The target is an mRNA interferase from Planctomycetota.

Target sequence: MKRPSRGQVWLVNLEPVVGHEQGRVRPALVLSDDVLNHGPSGLVTVLPVTTRRRDIPLHLPLQAGTGGLDQDSWVLCDQVRTISRRRLLRSYGSVDKSVMSAIEELVRVALGL

Starting minibinder sequence: DESAWIVTTRSPRELERSIADLRESARELRGFAREAARRGWREYFRAYAKHALLNLLALGVARVNLRLARARDRALGRQ

Modelled complex:
């Protein structure tokens, strides 16, 4: 069984929400440290990934092919989620260190750090 | 303009759900951090405490965004 690691893109089962939206299975980037990812909590912290362009500075563009994604995508650095590891369905691939550094910077901005 | 990035595109309902999730996750991570501290598991403690703090900071931002989203909806005559 493949373990999630920081910098990997995974297909995740994001919880269906009650009301006017549909539950979604969508890509997400693993932000949490591997100590947490592989530890006993069963939790990982992720950032959702979307193919919808909104031109928001906190949404980091990923070119098609990055992280194993076949379409241009955006990492939603302002929408941190912590979820059960069981919600991670399959891995796409990894982003490189320079992409992770950019993501970390945008998350710091989003949190006011 | 720097003020433009503060305005969230999420609805008040989406933000309320995010707030609930972040609060629950922060509580869970703090519990694991306390257990790691009791056992002397330094690496686990640091990871759990760090991510508990991350969730608490994200919670604070989400609460500000909820106030902004509600004000936006009132100004636009939305629910």
């Amino acid at each position: 069984m493949k373990r999630p690691s920081r910098g990997q893109v995974w297909l995740v089962n994001l919880e269906p929400v009650v009301g006017h939206e549909q539950g979604r299975v969508r890509p997400a980037l693993v932000l949490s440290d591997d100590v947490l990812n592989h530890g006993p909590s069963g939790l990982v912290t992720v950032l959702p990934v979307t193919t919808r362009r909104r031109d928001i500075p906190l949404h980091l563009p990923l070119q098609a092919g990055t992280g194993g994604l076949d379409q241009d995508s955006w990492v939603l650095c302002d929408q941190v989620r912590t979820i059960s590891r069981r919600r991670l369905l399959r891995s796409y691939g990894s982003v490189d260190k320079s992409v992770m550094s950019a993501i970390e910077e945008l998350v710091r901005v989003a949190l006011g750090l | 303009d720097e003020s433009a990035w503060i305005v969230t595109t999420r609805s008040p309902r989406e933000l309320e759900r995010s707030i609930a999730d972040l609060r629950e996750s922060a509580r869970e991570l703090r519990g694991f951090a306390r257990e790691a501290a009791r056992r002397g598991w330094r690496e686990y403690f640091r990871a759990y405490a760090k991510h508990a703090l991350l969730n608490l900071l994200a919670l604070g931002v989400a609460r500000v965004n909820l106030r902004l989203a509600r004000a936006r909806d009132r100004a636009l005559g939305r629910q």

All structures and binding effects described here are computed predictions, not measurements.

## Round 1: position 51

What does changing His51 to Arg do, in the binder's second helix?

Result: Computed binding goes down sharply. His51 rests against the target's Ser32, Asp33 and Leu36, whereas the Arg variant cannot be placed reliably. Arginine could in principle pair with that aspartate, but may be too long for the space. The starting sequence remains the working design.

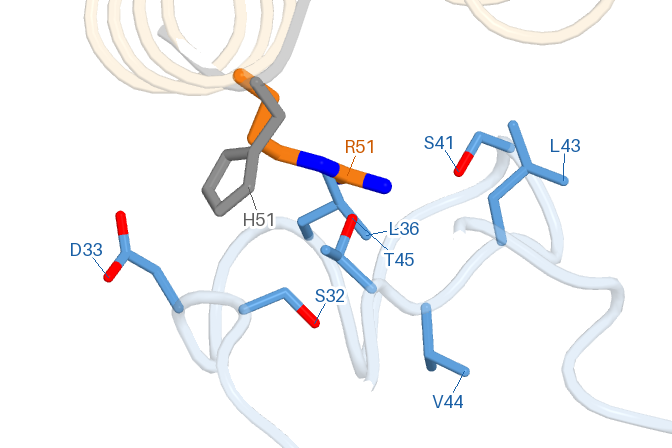
His51 to Arg, overlaid on the earlier pose near target Ser32, Asp33 and Leu36, with the old side chain gray, the new one orange and target residues blue. Dashes in these pictures mark polar contacts in a single prediction; only those that persist from model to model count as bonds in the text.

## Round 2: positions 10, 48 and 58

How does the binder fare with Arg10 to Lys, Tyr48 to His and Ala58 to Tyr?

Result: It is a far poorer predicted binder and is set aside. Originally, loop residue Arg10 touches target Gln79. In the second helix, Tyr48 lies against target Leu36 and Ser41, hydrogen bonding to the latter's backbone, while Ala58 grazes target Leu111. The variant's position is uncertain. A smaller ring at 48 or crowding at 58 could be responsible, but neither is tested alone.

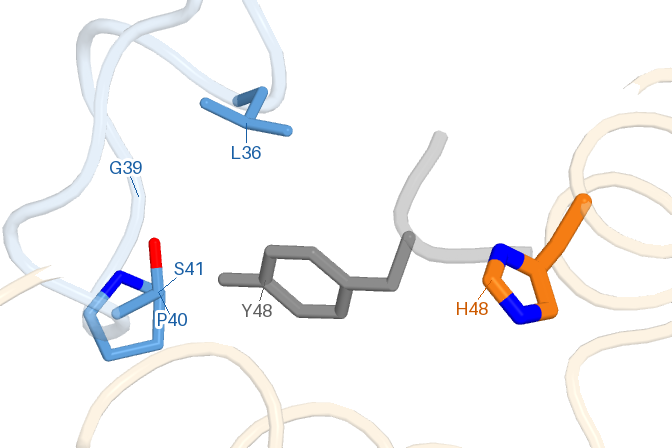
Tyr48 to His, overlaid on the earlier pose near target Leu36, Pro40 and Ser41.

## Round 3: position 29

What follows from Leu29 to Ile, in the binder's first helix?

Result: The predicted loss is large, so Leu29 stays. Both side chains touch target Leu43, though binder His51 loses contact with target Asp33. This hardly explains so large a drop. Isoleucine branches closer to the backbone and may fit this helical site less well.

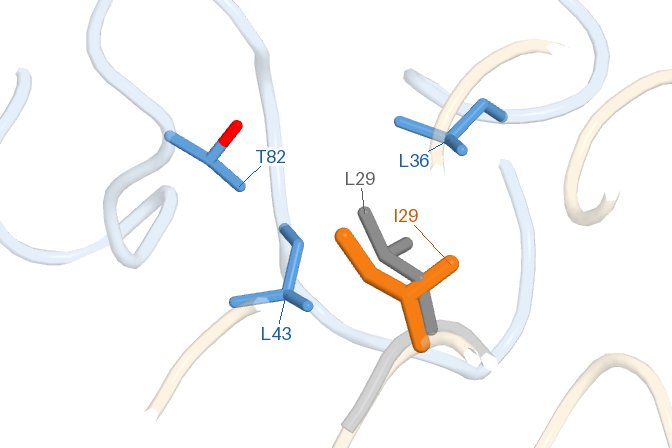
Leu29 to Ile, beside target Leu36, Leu43 and Thr82.

## Round 4: position 9

What is the effect of Thr9 to Asp, in the binder's opening loop?

Result: Predicted affinity increases. Threonine only brushes the target's Arg54 and Ile56. Aspartate settles against both and forms a salt bridge with the arginine, so complementary charge probably explains the gain. Asp9 enters the working design.

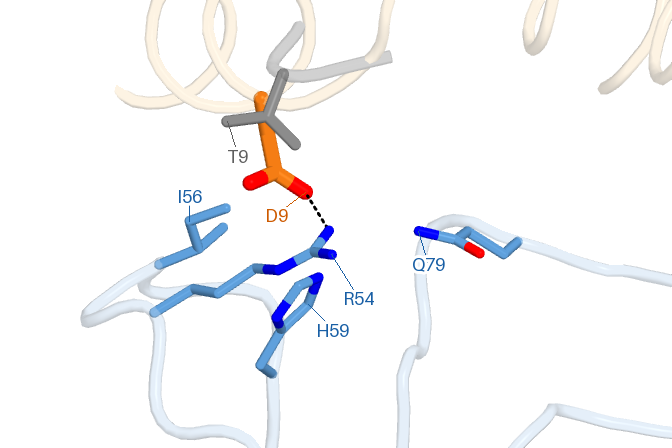
Thr9 to Asp, beside target Arg54 and Ile56.

## Round 5: position 22

How does Leu22 to Phe, in the first helix, affect the design?

Result: It ranks far lower and is dropped. The ring presses against target Val80, which leucine scarcely reaches, and binder Val61 gains contact with target Leu111. However, binder Asp9 leaves target Ile56. The extra bulk may disturb the surrounding fit, a reminder that more contact need not help.

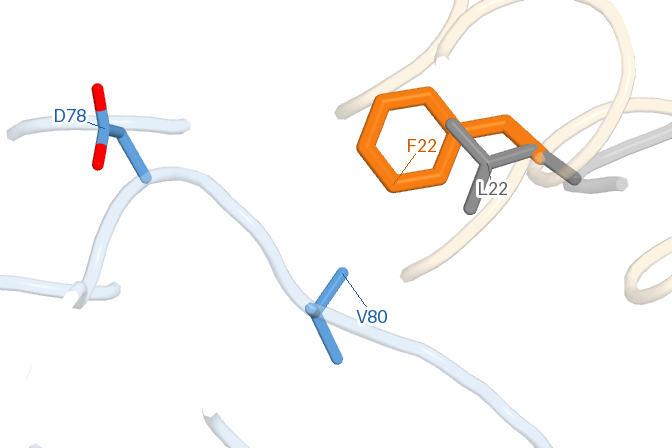
Leu22 to Phe, near target Asp78 and Val80.

## Round 6: positions 29 and 52

What happens with Leu29 to Phe and Ala52 to Glu, one in each helix?

Result: The pair gives a predicted gain, and both are carried forward. Where Leu29 touches only target Leu43, Phe29 also reaches Leu36 and Thr82. Binder Phe32 now meets target Leu43, and His51 hydrogen bonds to target Thr45. In exchange, binder Ser25 loses its hydrogen bond to the backbone of target Thr82, and Glu43 and Ala47 slip off target Val35.

Position 52 has no lasting target contact before or after. A broad ring covering this largely hydrophobic patch is therefore the likelier cause, though it is not isolated.

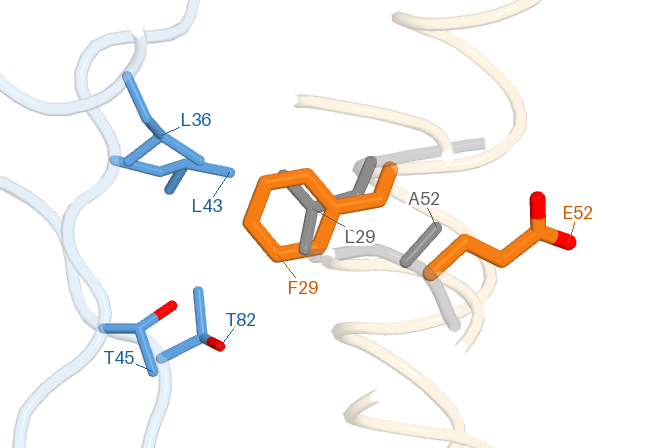
Leu29 to Phe and Ala52 to Glu, with target Leu36, Leu43, Thr45 and Thr82.

## Round 7: positions 3, 51 and 71

What comes of Ser3 to Pro, His51 to Asn and Ala71 to Arg?

Result: This is a better predicted binder and becomes the working design. Asn51 retains the hydrogen bond to target Thr45 but gives up histidine's snug contact with target Ser32, Leu36 and Thr45. A compact polar group may be all this site needs, consistent with arginine's poor showing.

Positions 3 and 71 make no sustained target contact in either form. In the opening loop, Trp5 gains target Ala110 and Val7 gains target Ile56, although Asp9 approaches the like-charged target Asp78. Proline may steady this loop, but the credit cannot be divided among the three substitutions.

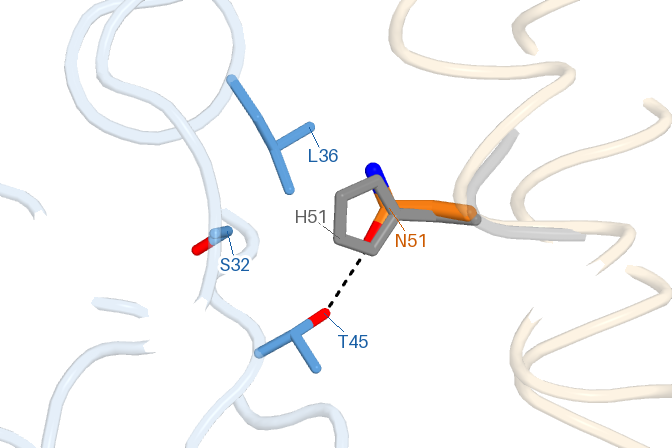
His51 to Asn, beside target Ser32, Leu36 and Thr45.

## Round 8: position 2

What does Glu2 to Pro do at the start of the binder?

Result: Computed binding is essentially unchanged, and Glu2 stays. Neither residue holds on to the target. Binder Asp9 moves away from target Asp78, but easing this possible repulsion brings no evident benefit.

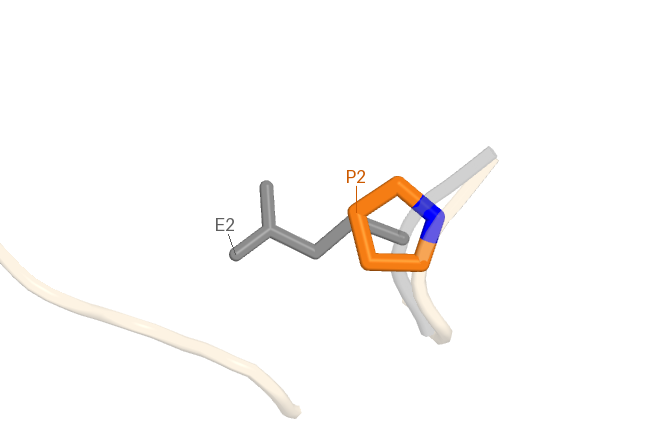
Glu2 to Pro, with no target residue close enough to draw.

## Round 9: positions 22 and 48

How does the design respond to Leu22 to Ser and Tyr48 to Arg?

Result: Predicted affinity decreases steeply, and neither is kept. Beforehand, Leu22 grazes target Val80 and Tyr48 covers target Leu36 and Ser41. No dependable arrangement emerges for the variant. Serine may weaken the binder's own hydrophobic packing, and arginine may be a poor substitute for a ring against leucine. Either could account for the loss.

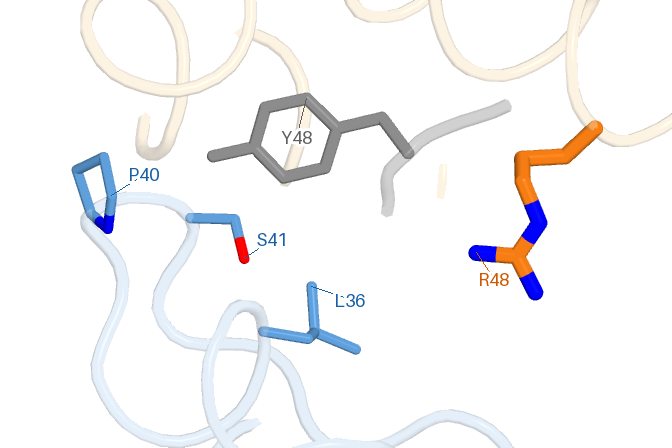
Tyr48 to Arg, overlaid on the earlier pose near target Leu36, Pro40 and Ser41.

## Round 10: positions 2 and 24

What happens when Glu2 to Pro is joined by Glu24 to Arg, in the first helix?

Result: The variant ranks about level, so the working design stands. Neither position engages the target before or after, which may be why reversing a charge matters so little. Binder Asp9 again draws away from target Asp78.

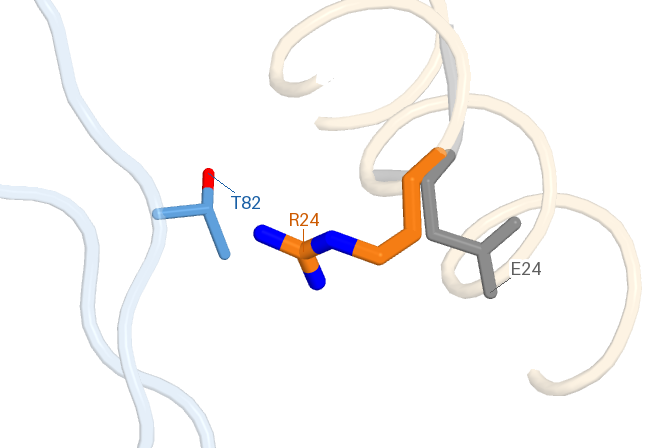
Glu24 to Arg, with target Thr82.

## Round 11: position 43

What is the effect of Glu43 to Ala, in the binder's second helix?

Result: There is no clear predicted gain or loss, and Glu43 remains. Glutamate leans on target Val35, while the shorter alanine just skims it. That contact appears to contribute little.

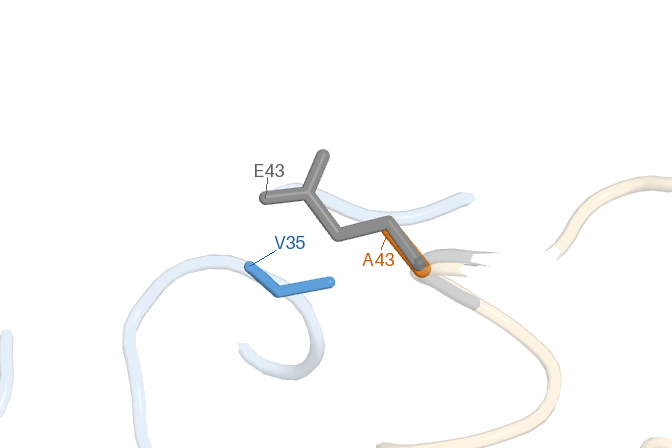
Glu43 to Ala, beside target Val35.

## Round 12: positions 1, 43 and 67

How do Asp1 to Ser, Glu43 to Ala and Arg67 to Pro act together?

Result: Computed binding goes down, and the set is discarded. Ala43 again has only a faint hold on target Val35, and positions 1 and 67 form no regular target contact either way. Binder Trp5 loses target Gly112, and Val7 loses target Ile56. Since Ala43 alone is neutral, suspicion falls on the other substitutions or the combination.

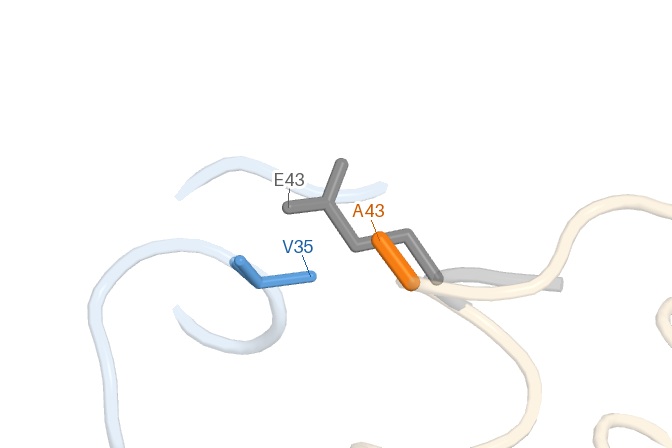
Glu43 to Ala in the triple variant, beside target Val35.

## Round 13: positions 41 and 67

What follows from Trp41 to Glu, between the helices, with Arg67 to Pro?

Result: Predicted affinity holds roughly steady, and neither is adopted. Neither site has a persistent target partner, before or after. Binder Arg10 gains a hydrogen bond to the backbone of target Asp78, while Trp5 and Val7 lose target Ala110 and Ile56, respectively. Proline often disrupts helices, yet it is tolerated here, so Pro67 alone is an unconvincing explanation for round 12.

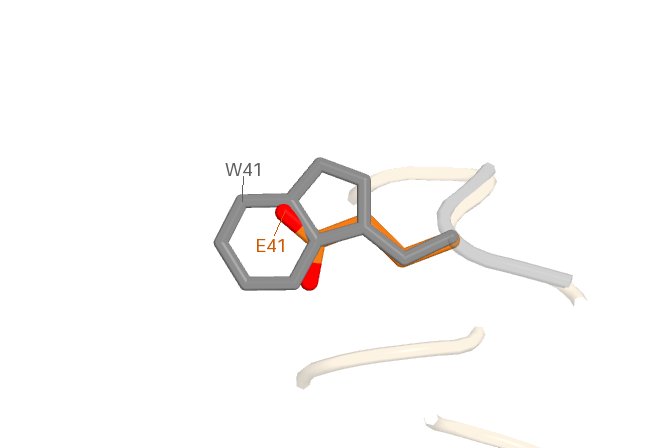
Trp41 to Glu, with no target residue near enough to show.

## Round 14: positions 24 and 65

What do Glu24 to Arg and Asn65 to Gln do, one in each helix?

Result: The design ranks about the same and is not carried forward. Old and new side chains alike lack stable target contacts. Binder Val7 leaves target Ile56 and Asp9 moves off target Asp78, shifts that may be minor or may cancel.

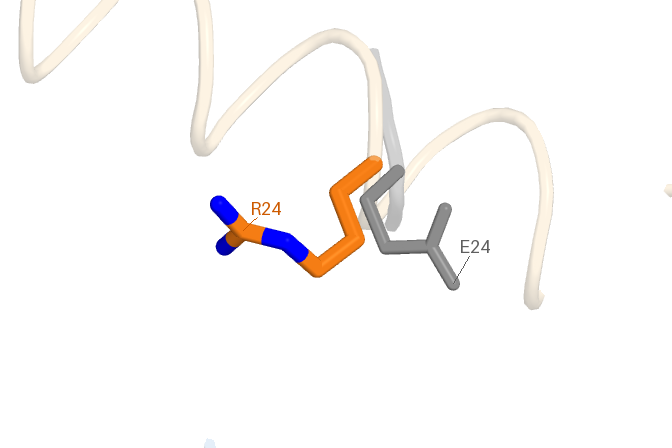
Glu24 to Arg, with no target residue within drawing range.

## Round 15: positions 24, 41 and 65

How does the binder fare with Glu24 to Arg, Trp41 to Glu and Asn65 to Gln?

Result: It is a comparable predicted binder, leaving the working design unchanged. None of these sites grips the target in either version. The loop shifts of round 14 recur, and binder Arg10 hydrogen bonds to the backbone of target Asp78, again without a net benefit.

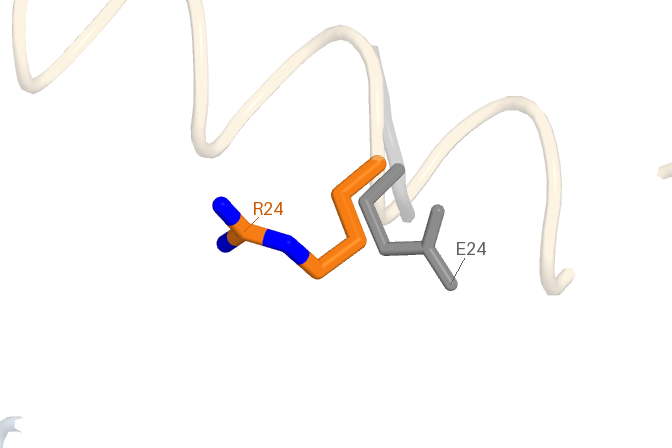
Glu24 to Arg in the triple variant, with no target residue close enough to draw.

## Round 16: positions 4, 10 and 17

What comes of Ala4 to Asn, Arg10 to Tyr and Arg17 to Phe?

Result: A large predicted loss rules out the set. Tyr10 keeps arginine's contact with target Gln79 and also touches and hydrogen bonds to target Asp78. Binder Tyr48 regains its hydrogen bond to the backbone of target Ser41.

However, Asn4 loses alanine's light touch on target Leu58 and Val109, and Phe17 loses arginine's on target Glu15. Binder Trp5 and Val7 also part from target Gly112 and Ile56. A loosened loop, or the removal of positive charge near acidic target residues, may outweigh the new bonds.

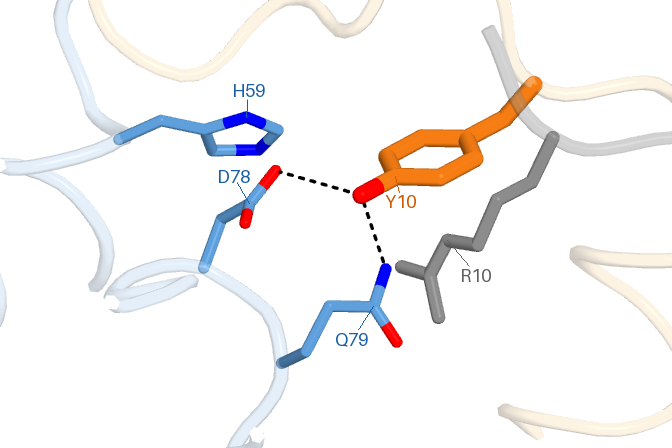
Arg10 to Tyr, near target His59, Asp78 and Gln79.

## Round 17: positions 5, 47 and 54

What happens with Trp5 to Leu, Ala47 to Glu and Leu54 to Phe?

Result: Computed binding drops heavily, and all three are rejected. Leu5 fails to keep tryptophan's contacts with target Ala110 and Gly112. Glu47 still touches target Val35 but brings a negative charge against target Asp33. Phe54 retains target Leu111 while trading target Val80 for Leu31.

Binder Val7 and Asp9 both leave target Ile56, while Glu28 and Asn51 gain target Leu43 and Leu36, respectively. Lost loop contact, repulsion and crowding are all plausible causes that this round cannot separate.

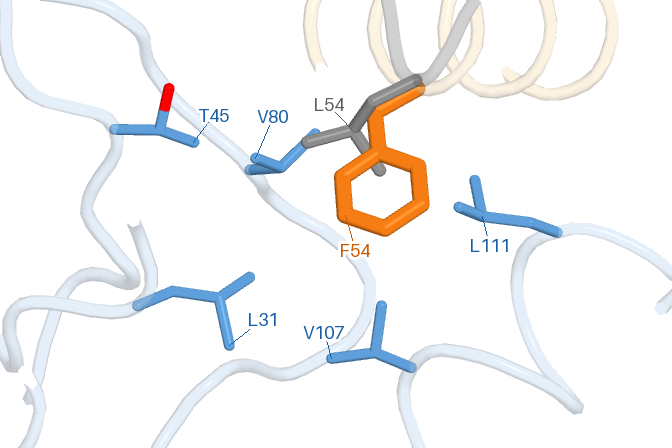
Leu54 to Phe, among target Leu31, Val80 and Leu111.

## Round 18: position 65

What does Asn65 to Gln do by itself?

Result: Predicted affinity hardly moves, so Asn65 stays. Neither amide forms a lasting target contact. As in round 14, binder Val7 and Asp9 drift from target Ile56 and Asp78.

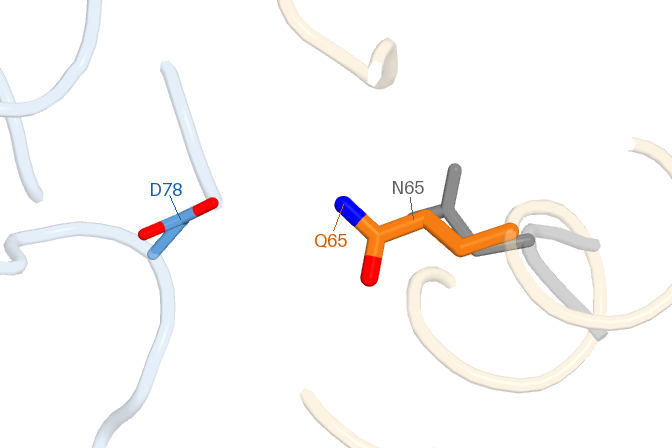
Asn65 to Gln, with target Asp78.

## Round 19: position 24

What does Glu24 to Arg do by itself?

Result: Computed binding stays about level, and Glu24 is retained. Neither side chain engages the target, and this position appears to accept either charge.

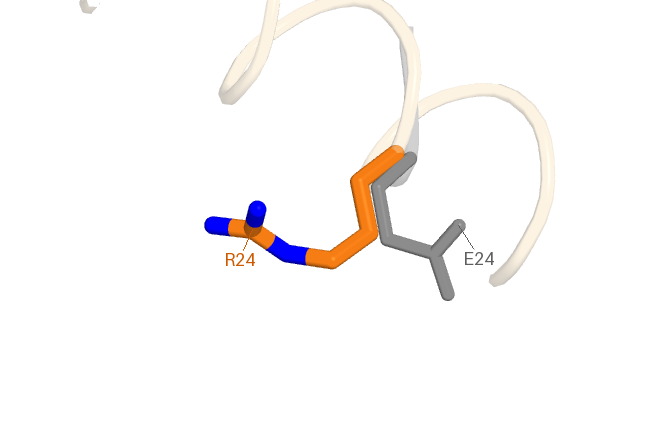
Glu24 to Arg alone, with no target residue near enough to show.

## What the predictions favor

The best design is the working design from round 7, a far better predicted binder than the start, with a confidently modelled interface. It carries Ser3 to Pro, Thr9 to Asp, Leu29 to Phe, His51 to Asn, Ala52 to Glu and Ala71 to Arg.

Final sequence: DEPAWIVTDRSPRELERSIADLRESAREFRGFAREAARRGWREYFRAYAKNELLNLLALGVARVNLRLARRRDRALGRQ

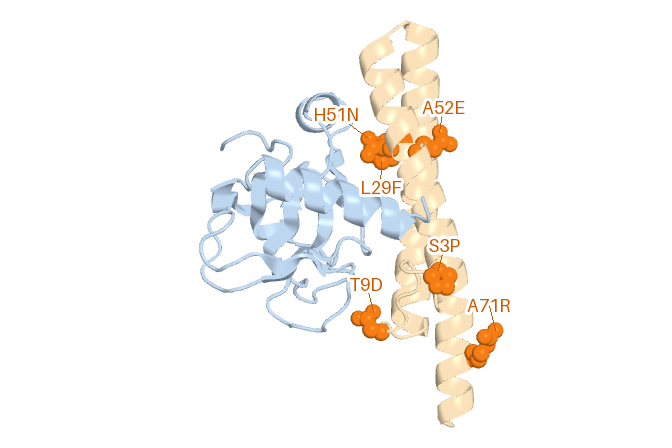
The final complex, with the target pale blue, the binder pale orange and side chains that differ from the start as orange spheres.

The predictions favor aromatic side chains over the target's Val35 to Leu43 stretch, supplied by binder Phe29, Phe32, Tyr44 and Tyr48. Aliphatic binder residues Leu54, Leu57 and Val61 cover target Leu111. In the binder's loop, Trp5 lies against target Ala110 and Gly112, and Val7 against target Ile56 and Leu58. Many of these roles are inferred from the model without a single-substitution test.

The best-supported polar choice is an acid at binder position 9, facing target Arg54. Binder Lys50 pairs with target Asp33, and the compact amides of Asn51 and Asn55 hydrogen bond to target Thr45 and Thr82. Binder positions 2, 24, 41, 43 and 65 tolerate the substitutions tried.

The clearest things to avoid in the binder are Arg at 51, Ile at 29 and Phe at 22, each a large predicted loss on its own. Combined substitutions also argue, less firmly, against replacing Tyr48, Trp5 or Arg10, enlarging Leu54 or Ala58, or placing an acid at 47 beside target Asp33.